Target, a bacterial metal resistance protein: MTEPHVHRSHPAIATRLRRAEGHLRRVIVMMEEGRPCVDLATQLQAVERAVAAAKRALIHDHIDHCVTGESPHDLNEIKALTRLL

Starting binder, a nanobody (VHH): QVQLVESGGGLVQAGGSLRLSCAASGFLDDFDNTGWYRQAPGKQRELVAAISSDDRTYYGDSVKGRFTISRGNAKNTVYLQMNSLSVEDTAVYYCARAFGGDDLEVEEEEVLYWGQGTQVTVSS

The two are predicted to dock like this:
Amino acid sequence: MTEPHVHRSHPAIATRLRRAEGHLRRVIVMMEEGRPCVDLATQLQAVERAVAAAKRALIHDHIDHCVTGESPHDLNEIKALTRLL
Amino acid sequence: QVQLVESGGGLVQAGGSLRLSCAASGFLDDFDNTGWYRQAPGKQRELVAAISSDDRTYYGDSVKGRFTISRGNAKNTVYLQMNSLSVEDTAVYYCARAFGGDDLEVEEEEVLYWGQGTQVTVSS
């Protein structure tokens, strides 16, 4: 992200990230309760997948914007974004 | 470890009804929701209905008004009542559990546990 421009994709992505945030907070509580390590790892894996999916959605939506919105610098920006995947 | 067991699938004529059940065992977190997903041949798996631990519900547009999700007494069993079935409802139906928070429209990547699936076939 190079500018504080508002992207139209971010309401759905923010909802997914808020869910992952709540889930992570729940996992911390489960750790404090002494839940078995396998249960904690299962929960953390789901949080990890959710954050990764949100990142992919952010990058794909931005690339779609570059393609439909047309910009003279889109190739270099697309390369930079794909490195983050 | 959590296990989810679906039952109630089968063959039904168009216009008919089926009731699916999902029984959960093992560790059950109070903040998990339960959802029903389905996958028709050649299609992506889609969320059709979900219910939270406090009985809030979500329905996909294609099933709204025809399907009803509900919870049994012990919160370990969730039902999906499917009415007015058509051939487009033919799919494998999967029970799933996920952390839902306030939002029940959970993506499949966020699912913690899947059942094995039960086949629903609607004939004309």

The site is mostly helical and rich in arginine. Target R16, R19, R26, R35 and R49 lie alongside smaller residues such as G22, H23, T42, Q43 and A50, and the starting binder meets this surface with CDR1 and CDR3. Numbering is sequential along each chain and follows no antibody scheme.

All structures and outcomes here are computed predictions, not measurements. Each variant is built on and compared with the template, the best design up to that point.

## Variant 1: D29R/L112N

With D29R/L112N, predicted binding moves downward. In the template, binder D29 in CDR1 forms a salt bridge with target R26, and L112 in CDR3 rests against target Q43. The variant cannot be placed reliably on the target. Charge repulsion at position 29 and lost nonpolar contact at 112 are both plausible, but their effects cannot be separated.

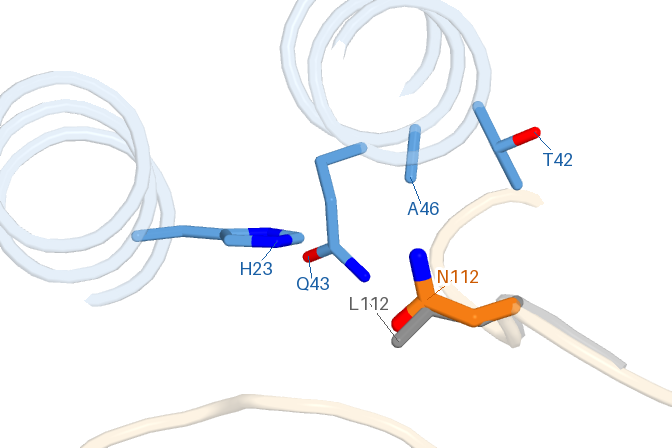
L112N, overlaid on the template's pose near target H23, T42, Q43 and A46, with the old side chain gray, the new one orange and target residues blue. Each close-up shows one of several predicted models, with close polar atoms joined by dashes; the text follows the consensus of the predictions, so the two can differ.

## Variant 2: N33A/D103E

When it comes to N33A/D103E, modelled binding gets better. Binder position 33 in CDR1 has no stable target contact before or after. In CDR3, D103 touches target T15 and forms a salt bridge with R19. The longer E103 still touches T15, but now lies against R19 and makes a backbone hydrogen bond with it.

Binder F99 and E110 also gain contacts with target R19, and binder D29 gains a salt bridge to target R35. Both changes enter the template, though this comparison cannot credit either alone.

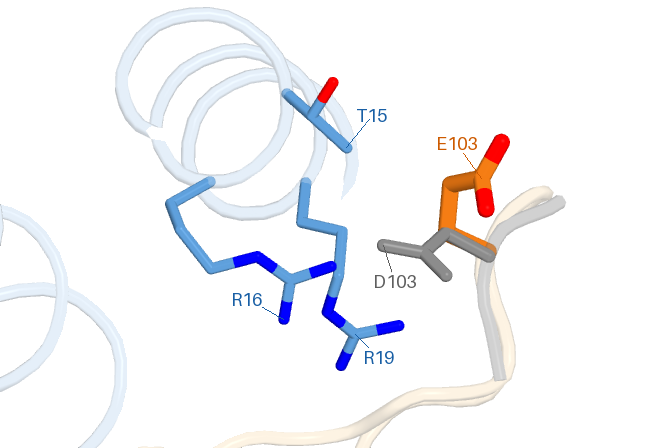
D103E beside target T15, R16 and R19.

## Variant 3: F99H

With F99H, binding drops sharply, per the model. Binder F99 in CDR3 lies across target G22, H23 and R26 and makes a backbone hydrogen bond with R19. No dependable pose emerges with histidine. Glycine leaves a helix surface exposed, and a broad, nonpolar phenyl ring probably covers it better than a smaller, polar ring.

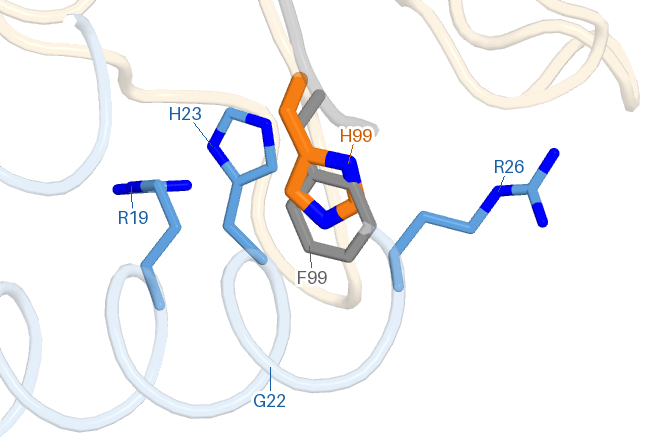
F99H with target R19, G22, H23 and R26.

## Variant 4: E110R/Y113D

The E110R/Y113D variant, set against the template, is predicted to be a far weaker binder. In CDR3, E110 pairs with the charge of target R19 and touches A50, while Y113 leans on target T42. The variant's placement is uncertain. Arginine beside R19 is likely repulsive, although losing the tyrosine ring may also contribute.

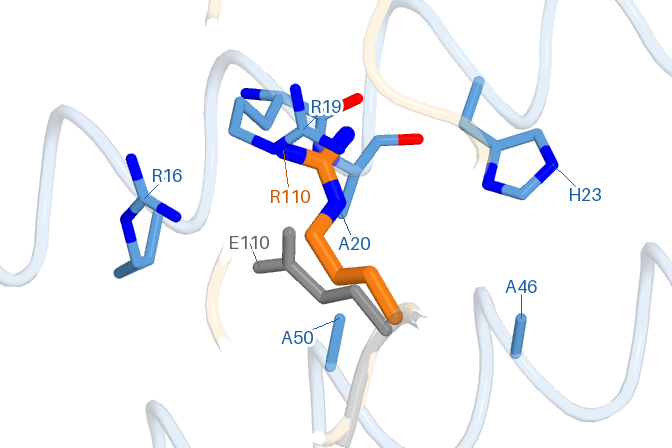
E110R, overlaid on the template's pose, with target residues including R16, R19 and A50.

## Variant 5: L112H

For L112H, the direction of predicted binding is steeply downward. Binder L112 sits against target T42 and Q43, and replacing it alone leaves no trustworthy pose. Although these target residues are polar, their carbon atoms may offer a surface that fits a branched aliphatic side chain better than a flat, polar ring.

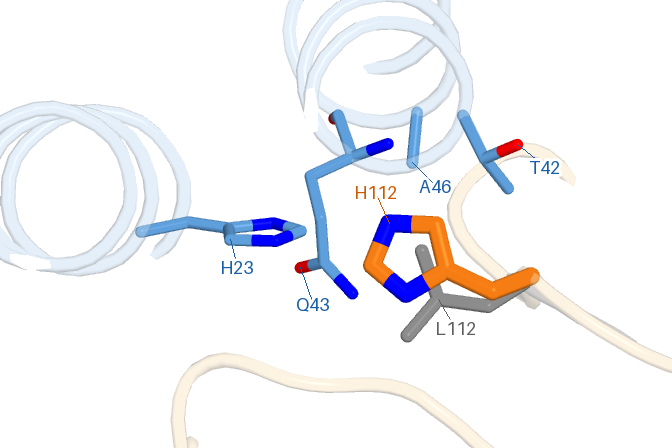
L112H, overlaid on the template's pose, near target H23, T42, Q43 and A46.

## Variant 6: F27H

In the case of F27H, computed binding gets better. Binder F27 in CDR1 contacts target M30, R35 and D39, whereas H27 keeps only R35. Elsewhere, binder Q1 gains contact with target V38 and a backbone hydrogen bond to D39, and binder F31 reaches target M30. Binder D29 loses its salt bridge to target R26.

The smaller ring may let the nanobody's N-terminus settle against the target, which would make the benefit indirect. H27 is carried forward.

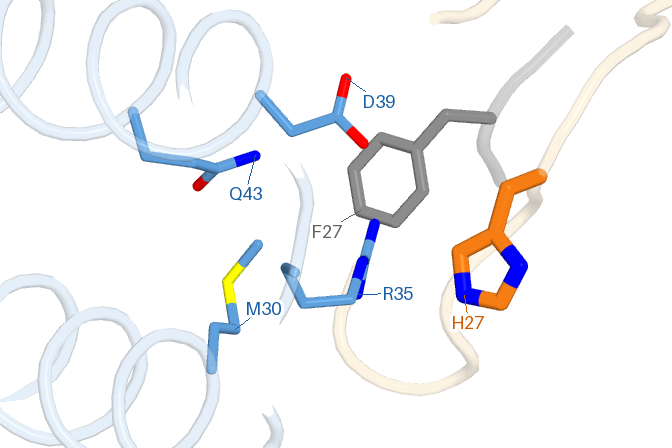
F27H among target M30, R35, D39 and Q43.

## Variant 7: E103D

On reversion with E103D, binding drops, per the model. Binder D103 keeps the contact with target T15, but trades glutamate's packing and backbone hydrogen bond at R19 for a salt bridge. Binder E105 gains a backbone hydrogen bond to R19 as F99 loses its own, and binder F31 leaves target M30.

Since the charge is unchanged, glutamate's extra reach appears to matter. This also suggests that D103E contributed to the gain in variant 2.

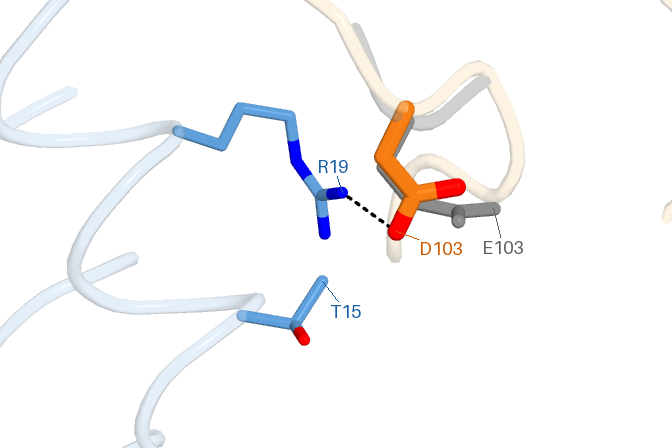
E103D next to target T15 and R19.

## Variant 8: V106L

Set against the template, V106L is a weaker binder in the prediction. Both valine and leucine at this CDR3 position only graze target R19. Binder G100 gains a backbone hydrogen bond to R19, while binder H27 and E103 lose contact with target R35 and T15, respectively. The local contacts do not explain the decline, which may reflect a shift in the loop.

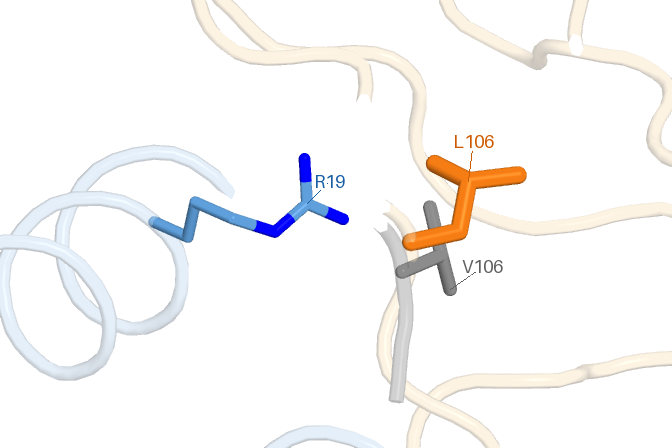
V106L beside target R19.

## Variant 9: F31D

With F31D, predicted binding moves upward. Binder F31 in CDR1 rests on target R26 and M30. Aspartate gives up M30 but stays against R26 and adds a salt bridge to it. Binder D32 also forms a salt bridge with R26, D29 moves against it, and G100 gains a backbone hydrogen bond to target R19.

A cluster of carboxylates seems to suit this arginine better than a phenyl ring at position 31. D31 joins the template.

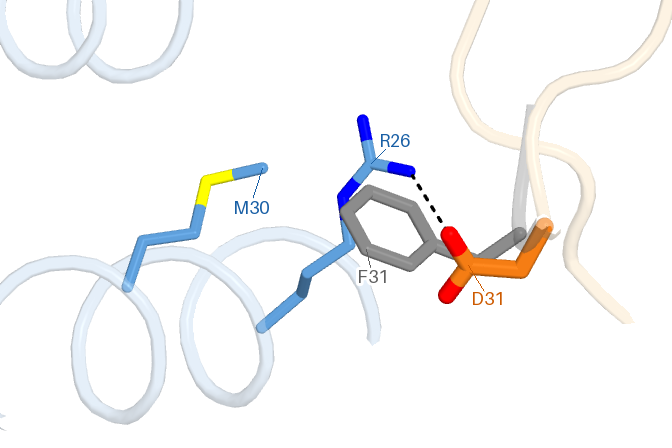
F31D with target R26 and M30.

## Variant 10: V111Q/L112Q

As for V111Q/L112Q, modelled binding gets much worse. Binder V111 makes a backbone hydrogen bond to target R49, and L112 nestles against target H23, T42 and Q43. The variant has no reliable pose. Glutamine could in principle keep a backbone bond, so loss of the leucine is the likelier cause, but neither change is isolated.

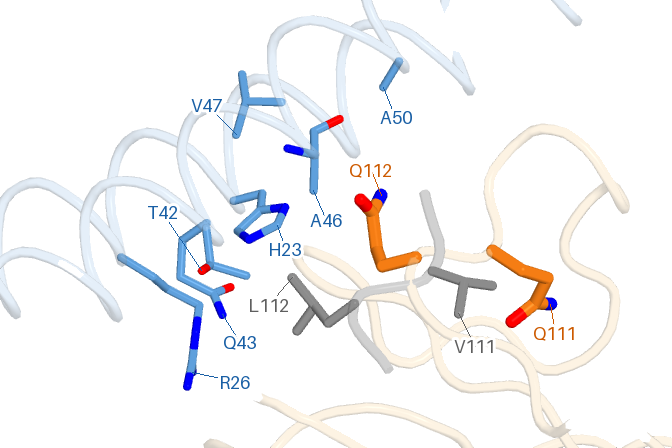
V111Q/L112Q with target residues including H23, T42, Q43 and A46.

## Variant 11: V106K

With V106K, binding falls steeply, per the model. Binder V106 only brushes target R16 and R19, yet the lysine variant cannot be positioned with confidence. Positive charge near these arginines is probably unfavorable. Because neutral leucine also fares worse, valine may additionally help shape the loop.

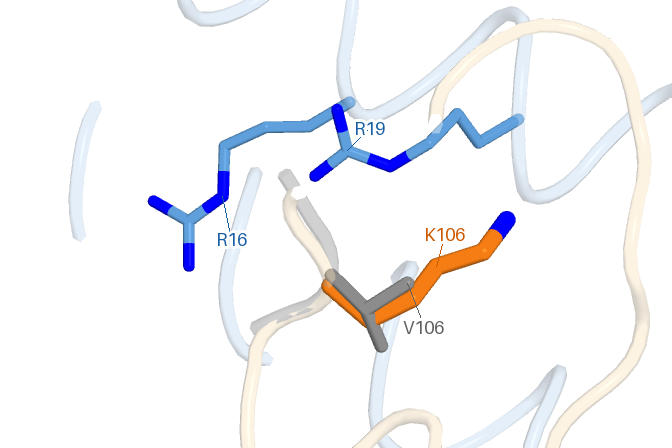
V106K near target R16 and R19.

## Variant 12: E110Y/V111I

Compared with the template, E110Y/V111I is expected to be a far weaker binder. Binder Y110 preserves packing against target R19 and A50, but replaces the salt bridges to R16 and R19 with a hydrogen bond to the R16 backbone. Binder I111 retains the backbone bond to target R49.

Binder Q1 loses contacts with target V38, D39 and T42, while binder H27, D29 and F99 gain interactions with target R35, R26 and R19, respectively. Lost charge pairing at 110 is a plausible cause, though V111I may share responsibility.

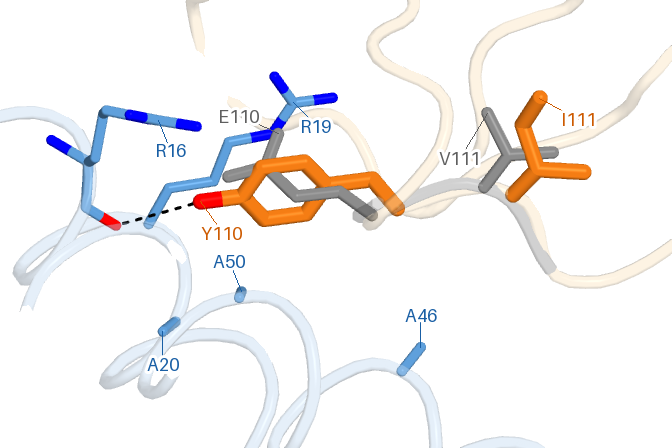
E110Y/V111I with target R16, R19, A20, A46 and A50.

## Variant 13: G101N

For G101N, the direction of computed binding is downward. Binder G101 in CDR3 skims target R19, and asparagine makes no lasting contact. Neighboring G100 loses its backbone bond to R19, binder E103 leaves target T15, and binder Q1 loses its hydrogen bond to target T42.

New contacts from binder F99 and V106 to target R19, and a salt bridge from binder E109 to target R56, do not compensate. Glycine may permit a loop conformation that asparagine disturbs.

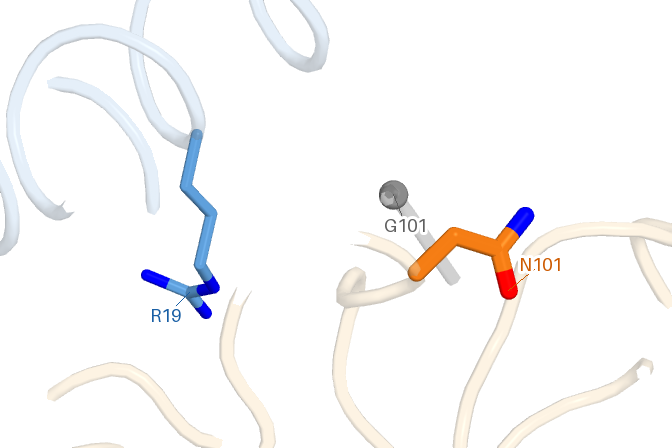
G101N beside target R19.

## Variant 14: E105Q/L112S

When it comes to E105Q/L112S, predicted binding gets far worse. At binder position 105 in CDR3, the backbone hydrogen bond moves from target R16 to R19. The small S112 makes only glancing contact with target H23, T42, Q43 and A46, losing leucine's packing. Binder Q1 and G100 also lose hydrogen bonds to the target. Both poorer packing and the removal of a negative charge could contribute.

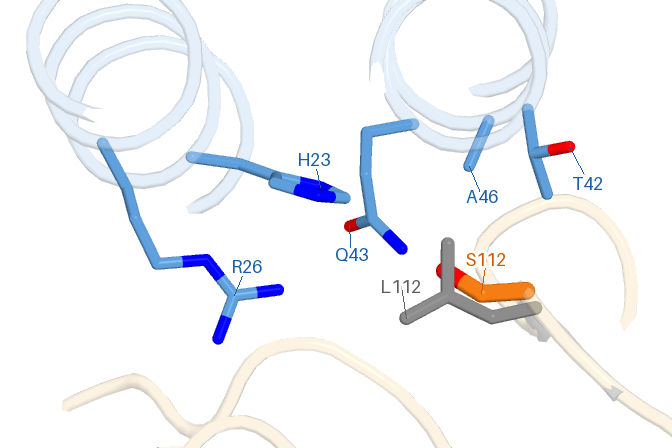
L112S with target H23, R26, T42, Q43 and A46.

## Variant 15: E107R/L112F

With E107R/L112F, binding drops heavily, per the model. In the template, CDR3 residue E107 forms a salt bridge with target R16, and L112 fits against target H23, T42 and Q43. No credible pose is found for the variant. Arginine may repel R16, and phenylalanine may be too bulky despite being nonpolar, but the pair leaves the cause open.

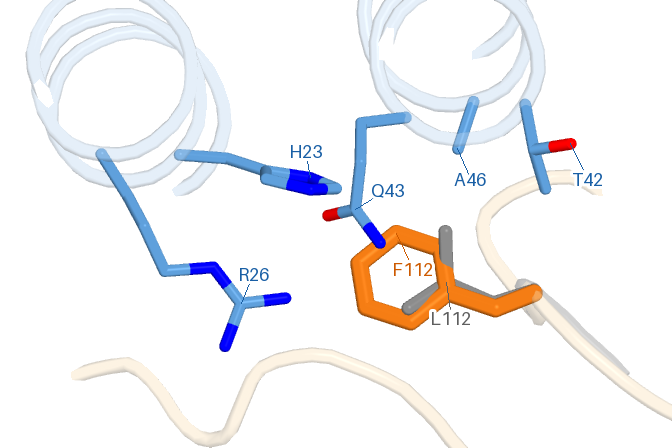
L112F, overlaid on the template's pose, near target H23, R26, T42, Q43 and A46.

## Variant 16: E110T/L112R

The E110T/L112R variant is modelled as a much weaker binder than the template. It removes the carboxylate that bridges target R16 and R19, and puts a long cationic side chain where leucine meets target H23, T42 and Q43. Its bound arrangement is unresolved, and either change could be costly on this positively charged surface.

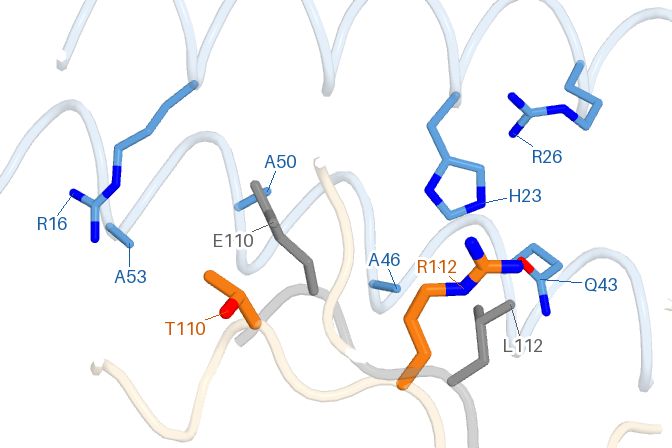
E110T/L112R with target residues including R16, H23, Q43 and A50.

## Variant 17: F99I

With F99I, predicted binding moves sharply downward. The binder loses the ring that covers target G22, H23 and R26, and no reliable pose remains. Since nonpolar isoleucine and aromatic histidine both fare badly, this position appears to need phenylalanine's combination of size, flatness and nonpolar character.

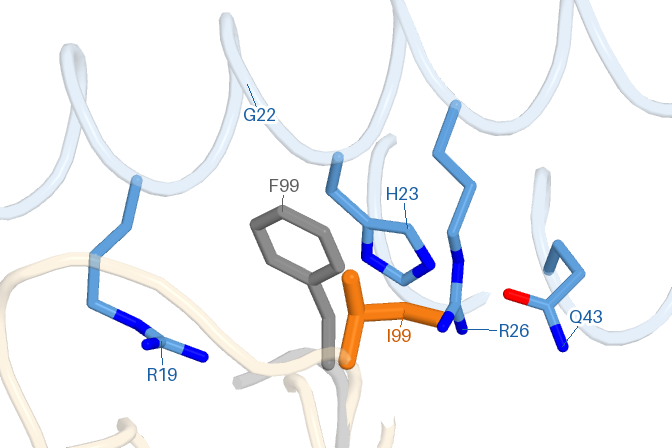
F99I, overlaid on the template's pose, with target R19, G22, H23, R26 and Q43.

## The resulting design

The best design overall is variant 9, which carries F27H/F31D/N33A/D103E: QVQLVESGGGLVQAGGSLRLSCAASGHLDDDDATGWYRQAPGKQRELVAAISSDDRTYYGDSVKGRFTISRGNAKNTVYLQMNSLSVEDTAVYYCARAFGGDELEVEEEEVLYWGQGTQVTVSS

It is predicted to bind far better than the starting nanobody, with moderate confidence in the modelled interface.

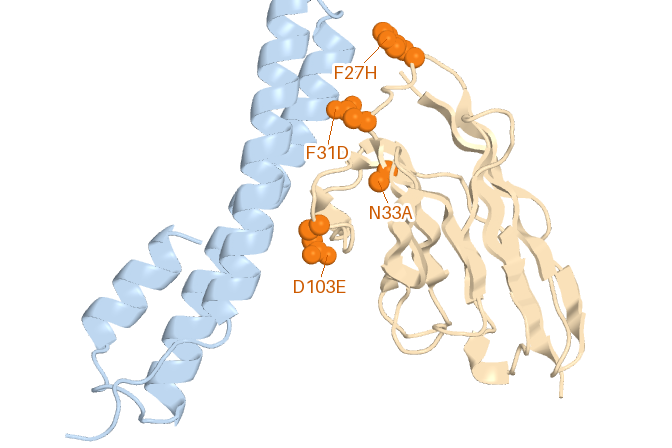
The final complex, with the target pale blue, the binder pale orange and the side chains of F27H/F31D/N33A/D103E as orange spheres.

The predictions favor a binder that meets this target's arginines with acidic side chains. In CDR1, D31 and D32 pair with target R26, and D29 with target R35. In CDR3, E107 and E110 pair with target R16, and E110 also with R19, while position 103 does better with glutamate than aspartate. Backbone hydrogen bonds further tie CDR3 to target R16, R19 and R49.

Between these charges, the favored packing comes from binder F99 over target G22, H23 and R26, and binder L112 against target H23, T42 and Q43. Histidine is preferred to phenylalanine at binder position 27, possibly because it lets Q1 reach the target.

The predictions argue against adding positive charge to the binding loops or replacing binder F99, E110 or L112, although the evidence for E110, and most of that for added charge and L112, comes from paired changes. They also favor keeping binder G101 and V106, which hardly touch the target but may maintain the shape of CDR3.